Biochemist: The target is a DUF3047 domain-containing protein from Saccharospirillum, and the binder is a nanobody.

Target sequence: MKLLTRQRVYIENERHCVTTQRMATRTCINTTLLLILAGLGSTNANTLPLDRIDNWRTHRFVGESTFSWRPEEQTLCMESNGTASARIWEADEPWRLTDTLSWQWQPTRVISEVDQRSREGDDFPGRVYVAVQHPIFFWRSRVLAYVHASDMAVNEHWPNPFTDQFHMWVVSTGDDMSWRSIERSIADDWETAFGDRPERFHAIGLMADSDNSGQSTRLCLRDLSVADTQ

Starting nanobody: QLQLVESGGGLVQAGGSLRLSCTASGSTGNMGWFRQGPGKEREFVAVILPDGVTAYYVDSVKGRFTISRDNAKNTLYLQMNSLKSEDTAVYYCAAKELNSVLDHYWGKGTRVTVSS

Co-folded model of the target and the binder:
Amino acid sequence: MKLLTRQRVYIENERHCVTTQRMATRTCINTTLLLILAGLGSTNANTLPLDRIDNWRTHRFVGESTFSWRPEEQTLCMESNGTASARIWEADEPWRLTDTLSWQWQPTRVISEVDQRSREGDDFPGRVYVAVQHPIFFWRSRVLAYVHASDMAVNEHWPNPFTDQFHMWVVSTGDDMSWRSIERSIADDWETAFGDRPERFHAIGLMADSDNSGQSTRLCLRDLSVADTQ
Amino acid sequence: QLQLVESGGGLVQAGGSLRLSCTASGSTGNMGWFRQGPGKEREFVAVILPDGVTAYYVDSVKGRFTISRDNAKNTLYLQMNSLKSEDTAVYYCAAKELNSVLDHYWGKGTRVTVSS
């Protein structure tokens, strides 16, 4: 596994590694890889800690859905059985709205036979959502939710049937159990959904729900990360 | 989990005053008062920021109601003066959890009845 190159992550701390081997390929002059290595850290500085899902804040709507980390596969599996709940990672420093959100997921049990735009069918085996906090009127914060839908086209989007402060966006569809890779420009999607471009977003949530239909769902997720697009 | 407990509601004659209190079980971000009159939906009344100074009000209460907070006691207040019959409602305290984007909590409410 190779370290990911972070844009300028170690510019402040790079005094010792800037000139290192950024390009050690064919000539010995090239340097840094990156390094830092050094700290070698490993690998995914921008990756959210799915392995610590139990430390994420829990938001329960109906009962509690199951969020299980699987160390050997490095995946988080979400299940609902007539339940609805979310796990939320709140940023210490807010991300920029222009950052890119990416992940992979594998639906293994999906919702069937309901209109997922409706109140009665507002159930999804997985939602990855981003939230923007209202600085004053805290009950008016807004959420853009990326979902796996059963029967809709990718890029269909609509205001949530319970509140227009939430906006739904289909990023994968169908009942094929293959892994899908998702990469979203949050700023562009947000502007399409809400008509504005706040400078930052403050939280990422993972949700699984089937409380409206009473069905059971399962979806596994990995490699959730936020990347600087500069 | 943050808990909010309101007190100070009661029966008062029009033109009178009441002071509502809301004690939080821990530190909070922005705090506010809402109310629900008979047959009406819950409506915003006032909100105050953690600085204890910056506040916003619905127009119908401006000049009559004052929101304030004591951060050392984790307590929110609403001083209600020049009360009118249309101020009759159950008053709810709400607070944003400190350092949370989505989490906020509601109290169970305290009833205010303004008689003519």

Where do they meet?

Structural biologist: All structures and outcomes here are computed, not measured. Numbering is sequential along each chain, with no antibody scheme. The site includes a hydrophobic target loop, I136, F137, F138 and W139, and neighboring strands carrying R57, H59 and E90. The nanobody's framework face meets the loop, while its CDR3, the third binding loop, also reaches the strands.

Biochemist: The first trial changes the binder's L to Y at position 49 and D to S at position 103. What happens?

Structural biologist: The modelled interface deteriorates sharply. Binder L49 rests against target I136, while D103 forms a salt bridge with target R57 and a hydrogen bond with H59. The variant cannot be placed reliably, and neither substitution can be blamed alone. The starting design remains the running best.

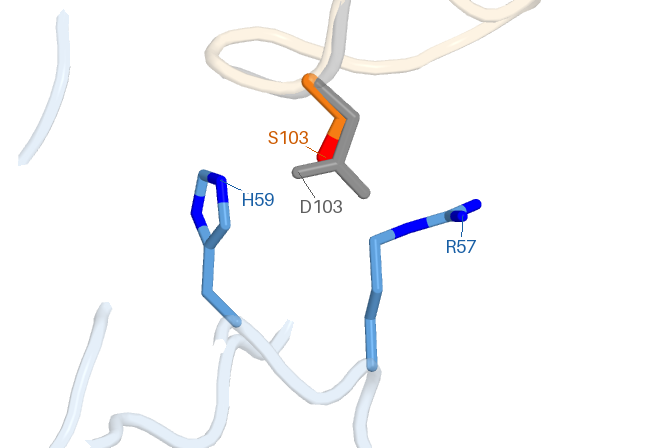
D to S at position 103 near target R57 and H59, with the old side chain gray, the new one orange and target residues blue. Dashes in these pictures mark polar contacts in a single prediction; the discussion ignores those that don't recur across predictions.

Biochemist: What about V to R at position 53?

Structural biologist: The predicted effect is neutral. The pose shifts, but neither valine nor arginine keeps a steady hold on the target, so the substitution is dropped.

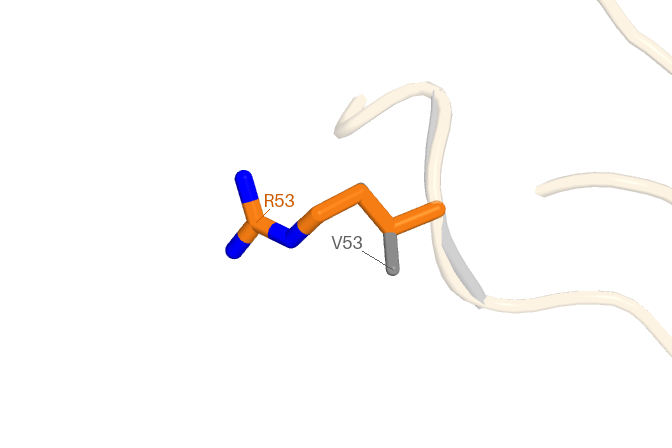
V to R at position 53, with no target residue close enough to draw.

Biochemist: And E to T at position 97?

Structural biologist: The variant is about as likely to bind, by the model, and is not kept. The glutamate only grazes target R57, and threonine makes no lasting contact. The pose moves and binder S100 loses its hydrogen bond to target E90, at no evident net cost.

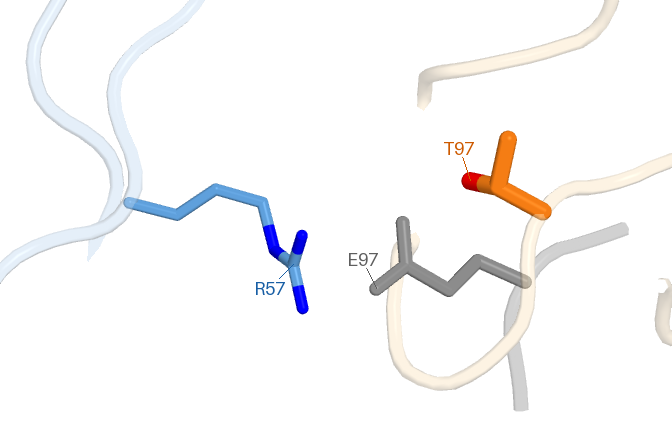
E to T at position 97, beside target R57.

Biochemist: How does H to Y at position 104 fare?

Structural biologist: It is expected to help, and it enters the running best. Both rings lie against target F138 and W139, but tyrosine's larger ring may suit that aromatic pair better. The pose also adjusts, bringing binder V47 against target W139 and binder Y56 against target F137.

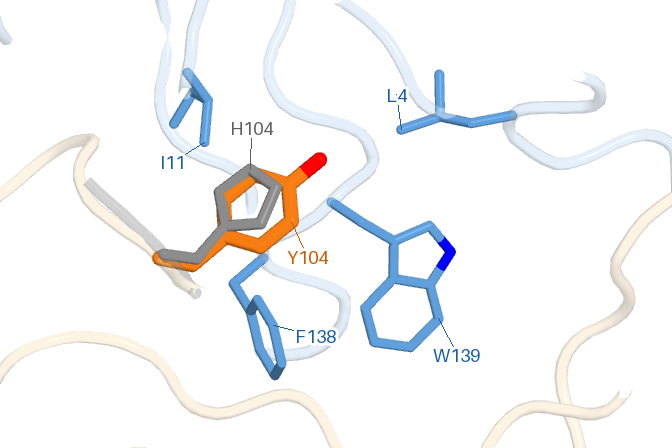
H to Y at position 104, with target L4, I11, F138 and W139.

Biochemist: On that design, what does S to E at position 100 do?

Structural biologist: The predicted effect is negative, so serine stays. Its hydrogen bond to target E90 is lost, and glutamate merely brushes target Q133. Repulsion between the acidic side chains is a plausible cause. The shifted pose gains some hydrophobic contacts but separates binder L102 from target A203.

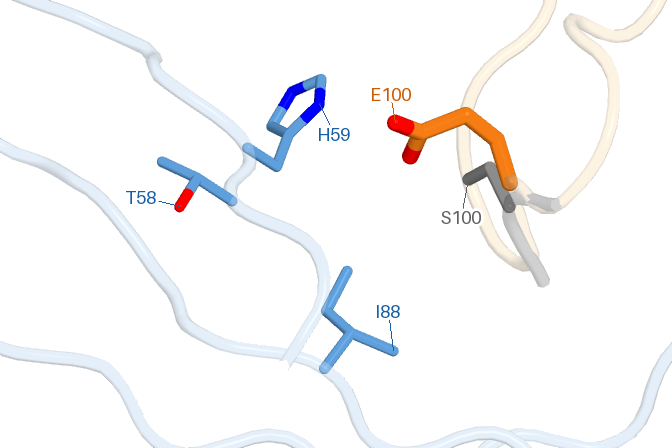
S to E at position 100, with target T58, H59 and I88.

Biochemist: What follows from L to K at position 102?

Structural biologist: The nanobody is far less likely to bind, by the model. Leucine nestles against target A131 and A203, whereas the lysine variant has no dependable placement. A charge probably fits poorly on that nonpolar patch. Leucine is retained.

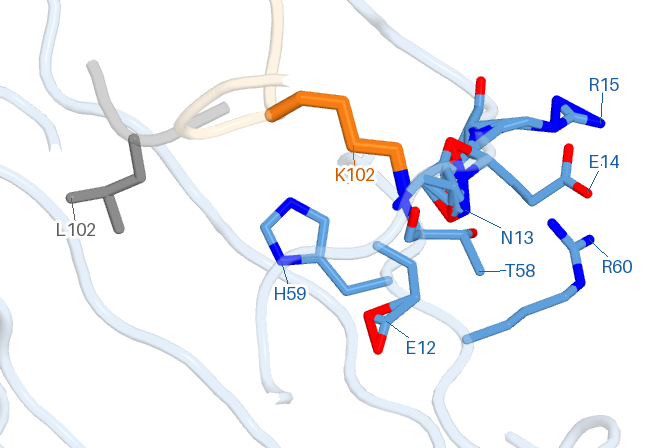
L to K at position 102, with target residues including T58, H59 and R60.

Biochemist: And Y to G at position 104?

Structural biologist: This is expected to hurt badly, and is discarded. Tyrosine covers target F138 and W139, while glycine, with no side chain, hardly reaches F138. The missing ring is the likely reason, though extra backbone flexibility could contribute.

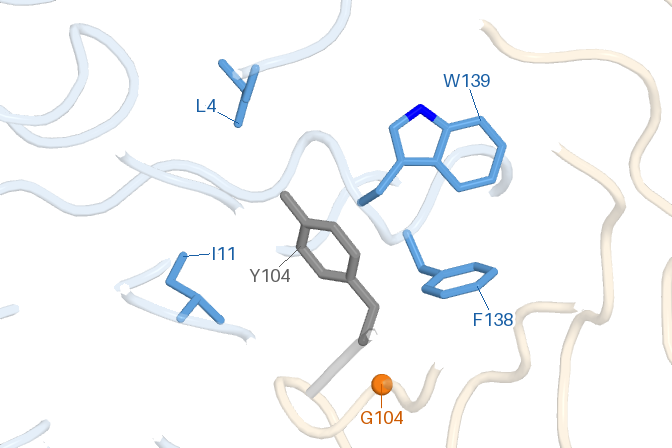
Y to G at position 104, with target L4, I11, F138 and W139.

Biochemist: What about Y to K at position 56?

Structural biologist: The modelled interface improves, giving a new running best. Lysine contacts target I136 and F137 as tyrosine does, presumably through its hydrocarbon stem. The benefit may come from the altered pose: binder F44, V47 and L49 gain contact with target F137, F138 and I136, respectively, and binder D103 no longer sits near the like charge of target E90. Binder L102 does lose touch with target A203.

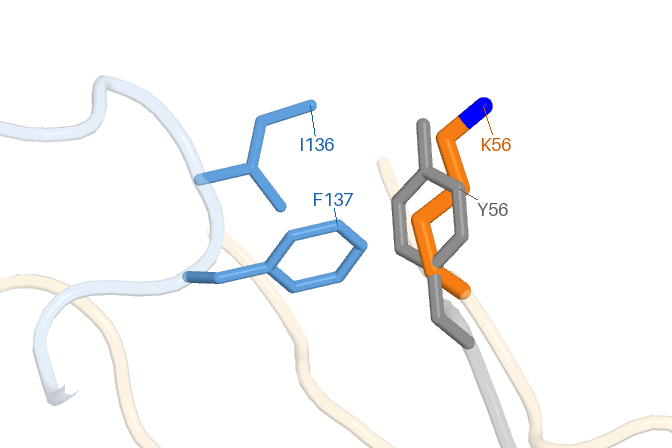
Y to K at position 56, beside target I136 and F137.

Biochemist: How does K to F at position 96 turn out?

Structural biologist: The predicted effect is strongly negative, so lysine stays. It lies along target F138, and with phenylalanine no trustworthy complex emerges. Perhaps a rigid ring cannot fit where a flexible chain does, even beside an aromatic partner.

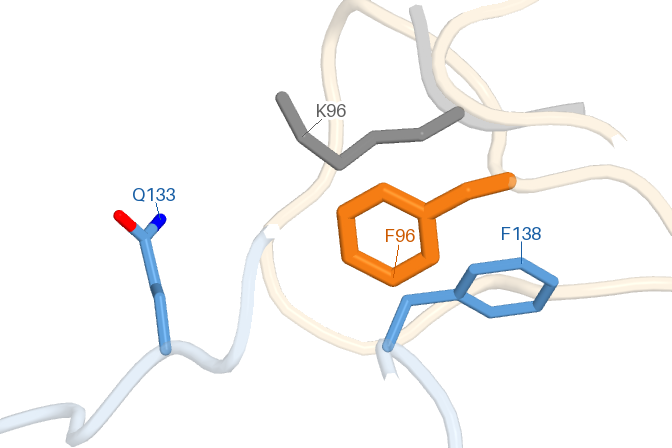
K to F at position 96, with target Q133 and F138.

Biochemist: And Y to F at position 104?

Structural biologist: The modelled interface is essentially unchanged. Phenylalanine meets target F138 and W139 just as tyrosine does, suggesting that the ring matters and the hydroxyl adds little. The running best keeps tyrosine.

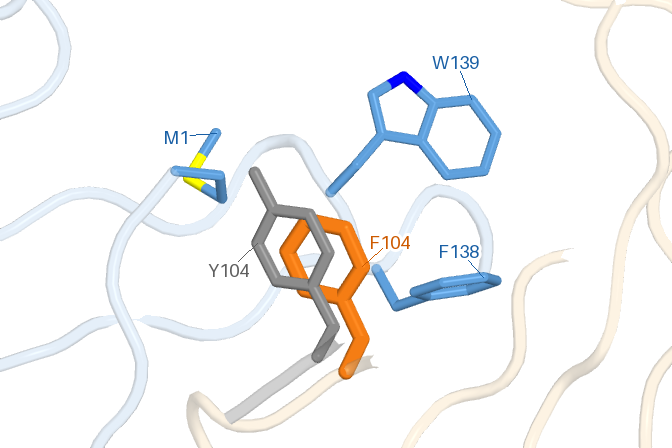
Y to F at position 104, with target M1, F138 and W139.

Biochemist: What does V to R at position 53 do on the present running best?

Structural biologist: Again it is expected neither to help nor to hurt. Neither side chain engages the target consistently, and valine remains.

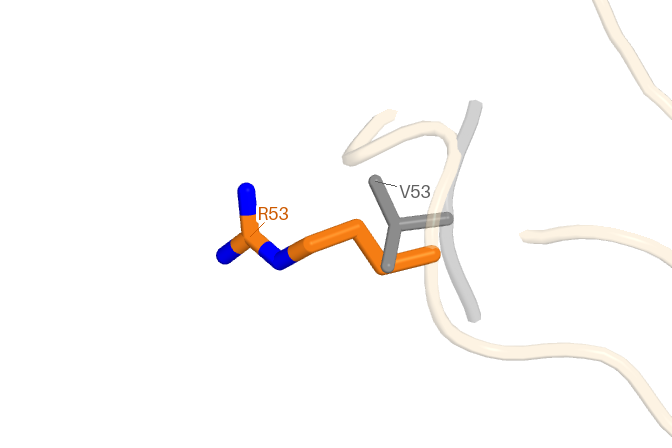
V to R at position 53, with no target residue near enough to show.

Biochemist: What about Y to Q at position 104?

Structural biologist: That variant is less likely to bind, by the model, and is set aside. In a shifted pose, glutamine keeps contact with target F138 but loses W139. It seems to replace only part of the ring's surface, consistent with a milder setback than glycine's.

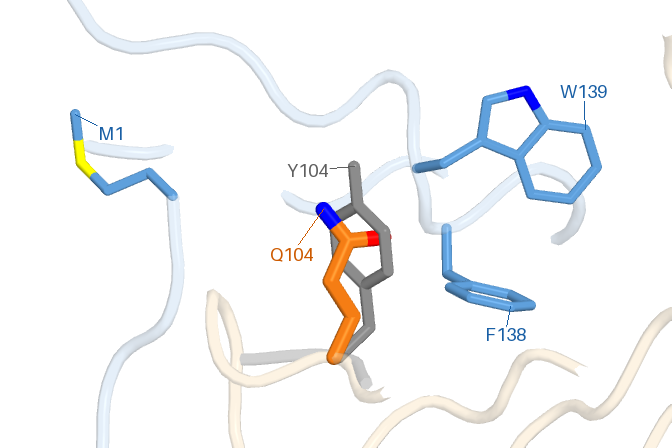
Y to Q at position 104, with target M1, F138 and W139.

Biochemist: The next trial pairs K to A at position 56 with D to N at position 103. What is the result?

Structural biologist: The predicted effect is positive, and both are carried forward. At position 56, alanine keeps target F137 and trades I136 for I11. At position 103, asparagine preserves the hydrogen bond to target H59, settles against that residue and adds a hydrogen bond to the T58 backbone. Its amide can donate hydrogen bonds, which charged aspartate cannot. As the pose shifts, binder F34, E41 and R42 also reach target L3, K2 and M1, respectively. Either substitution, or both, could be responsible.

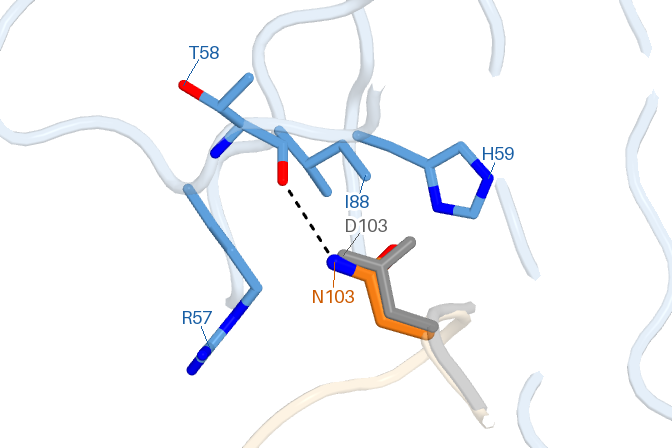
D to N at position 103, with target R57, T58, H59 and I88.

Biochemist: How about V to W at position 53?

Structural biologist: The modelled interface holds about level, so valine stays. It now skims target E12, N13 and R15. Tryptophan lies against N13, E14 and R15 and hydrogen bonds to N13, as does binder T54 in this variant. The contacts do not explain why this brings no gain.

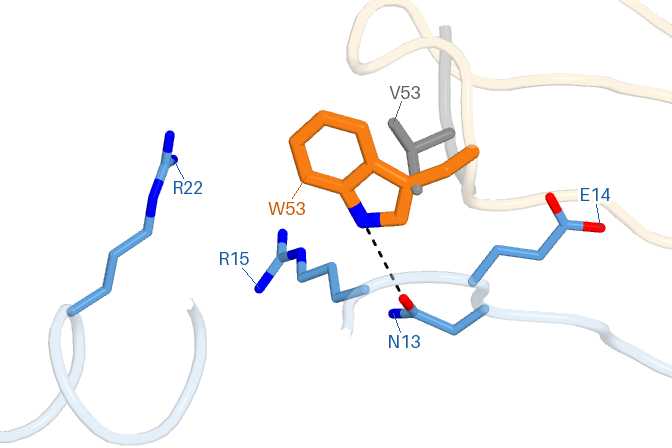
V to W at position 53, with target N13, E14, R15 and R22.

Biochemist: And A to L at position 55 together with N to S at position 103?

Structural biologist: The pair is expected to hurt, and is not adopted. Position 55 loses its backbone hydrogen bond with target E12. Serine gives up asparagine's hydrogen bonds and only lightly contacts target R57 and H59. The pose moves, undoing the recently gained contacts with target M1, K2 and L3. Serine may be too short, but this trial cannot separate its effect from leucine's.

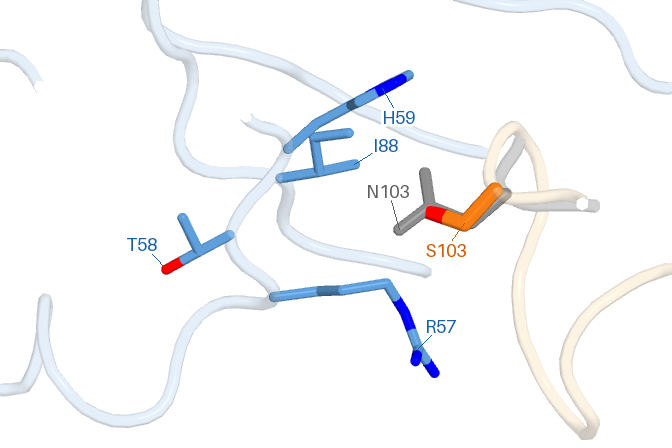
N to S at position 103, with target R57, T58, H59 and I88.

Biochemist: Where does that leave the design?

Structural biologist: The overall best carries Y to A at position 56, D to N at position 103 and H to Y at position 104. It is far more likely to bind than the start, by the model, and its interface is predicted with confidence.

Final nanobody: QLQLVESGGGLVQAGGSLRLSCTASGSTGNMGWFRQGPGKEREFVAVILPDGVTAAYVDSVKGRFTISRDNAKNTLYLQMNSLKSEDTAVYYCAAKELNSVLNYYWGKGTRVTVSS

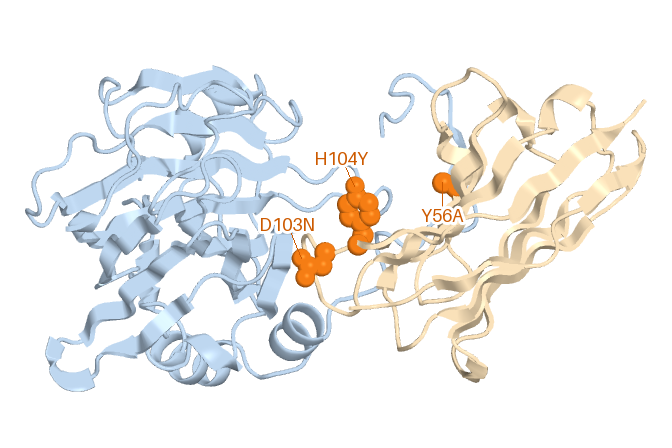
The whole final complex, with the target pale blue, the binder pale orange and side chains that differ from the start as orange spheres.

Biochemist: What does this target want from a binder?

Structural biologist: The predictions favor nonpolar cover for the target loop from I136 to W139, supplied by binder F34, F44, V47 and L49 and by tyrosine or phenylalanine at position 104. Position 56 needs no ring: lysine serves, as does alanine alongside N103.

Toward the target's strands, they favor leucine at binder position 102 and neutral hydrogen bonding side chains nearby, with binder S100 facing target E90 and binder N103 facing target T58 and H59. In the final model, binder R42, A55, Y57 and D59 also form backbone hydrogen bonds with the target's N-terminal stretch, though no trial isolates their value.

They disfavor glycine or glutamine at binder position 104, lysine at 102, glutamate at 100 and phenylalanine in place of K96. Serine at 103 is suspect, but appears only in paired substitutions. Position 53 gains nothing from arginine or tryptophan, so added contacts alone need not improve predicted binding.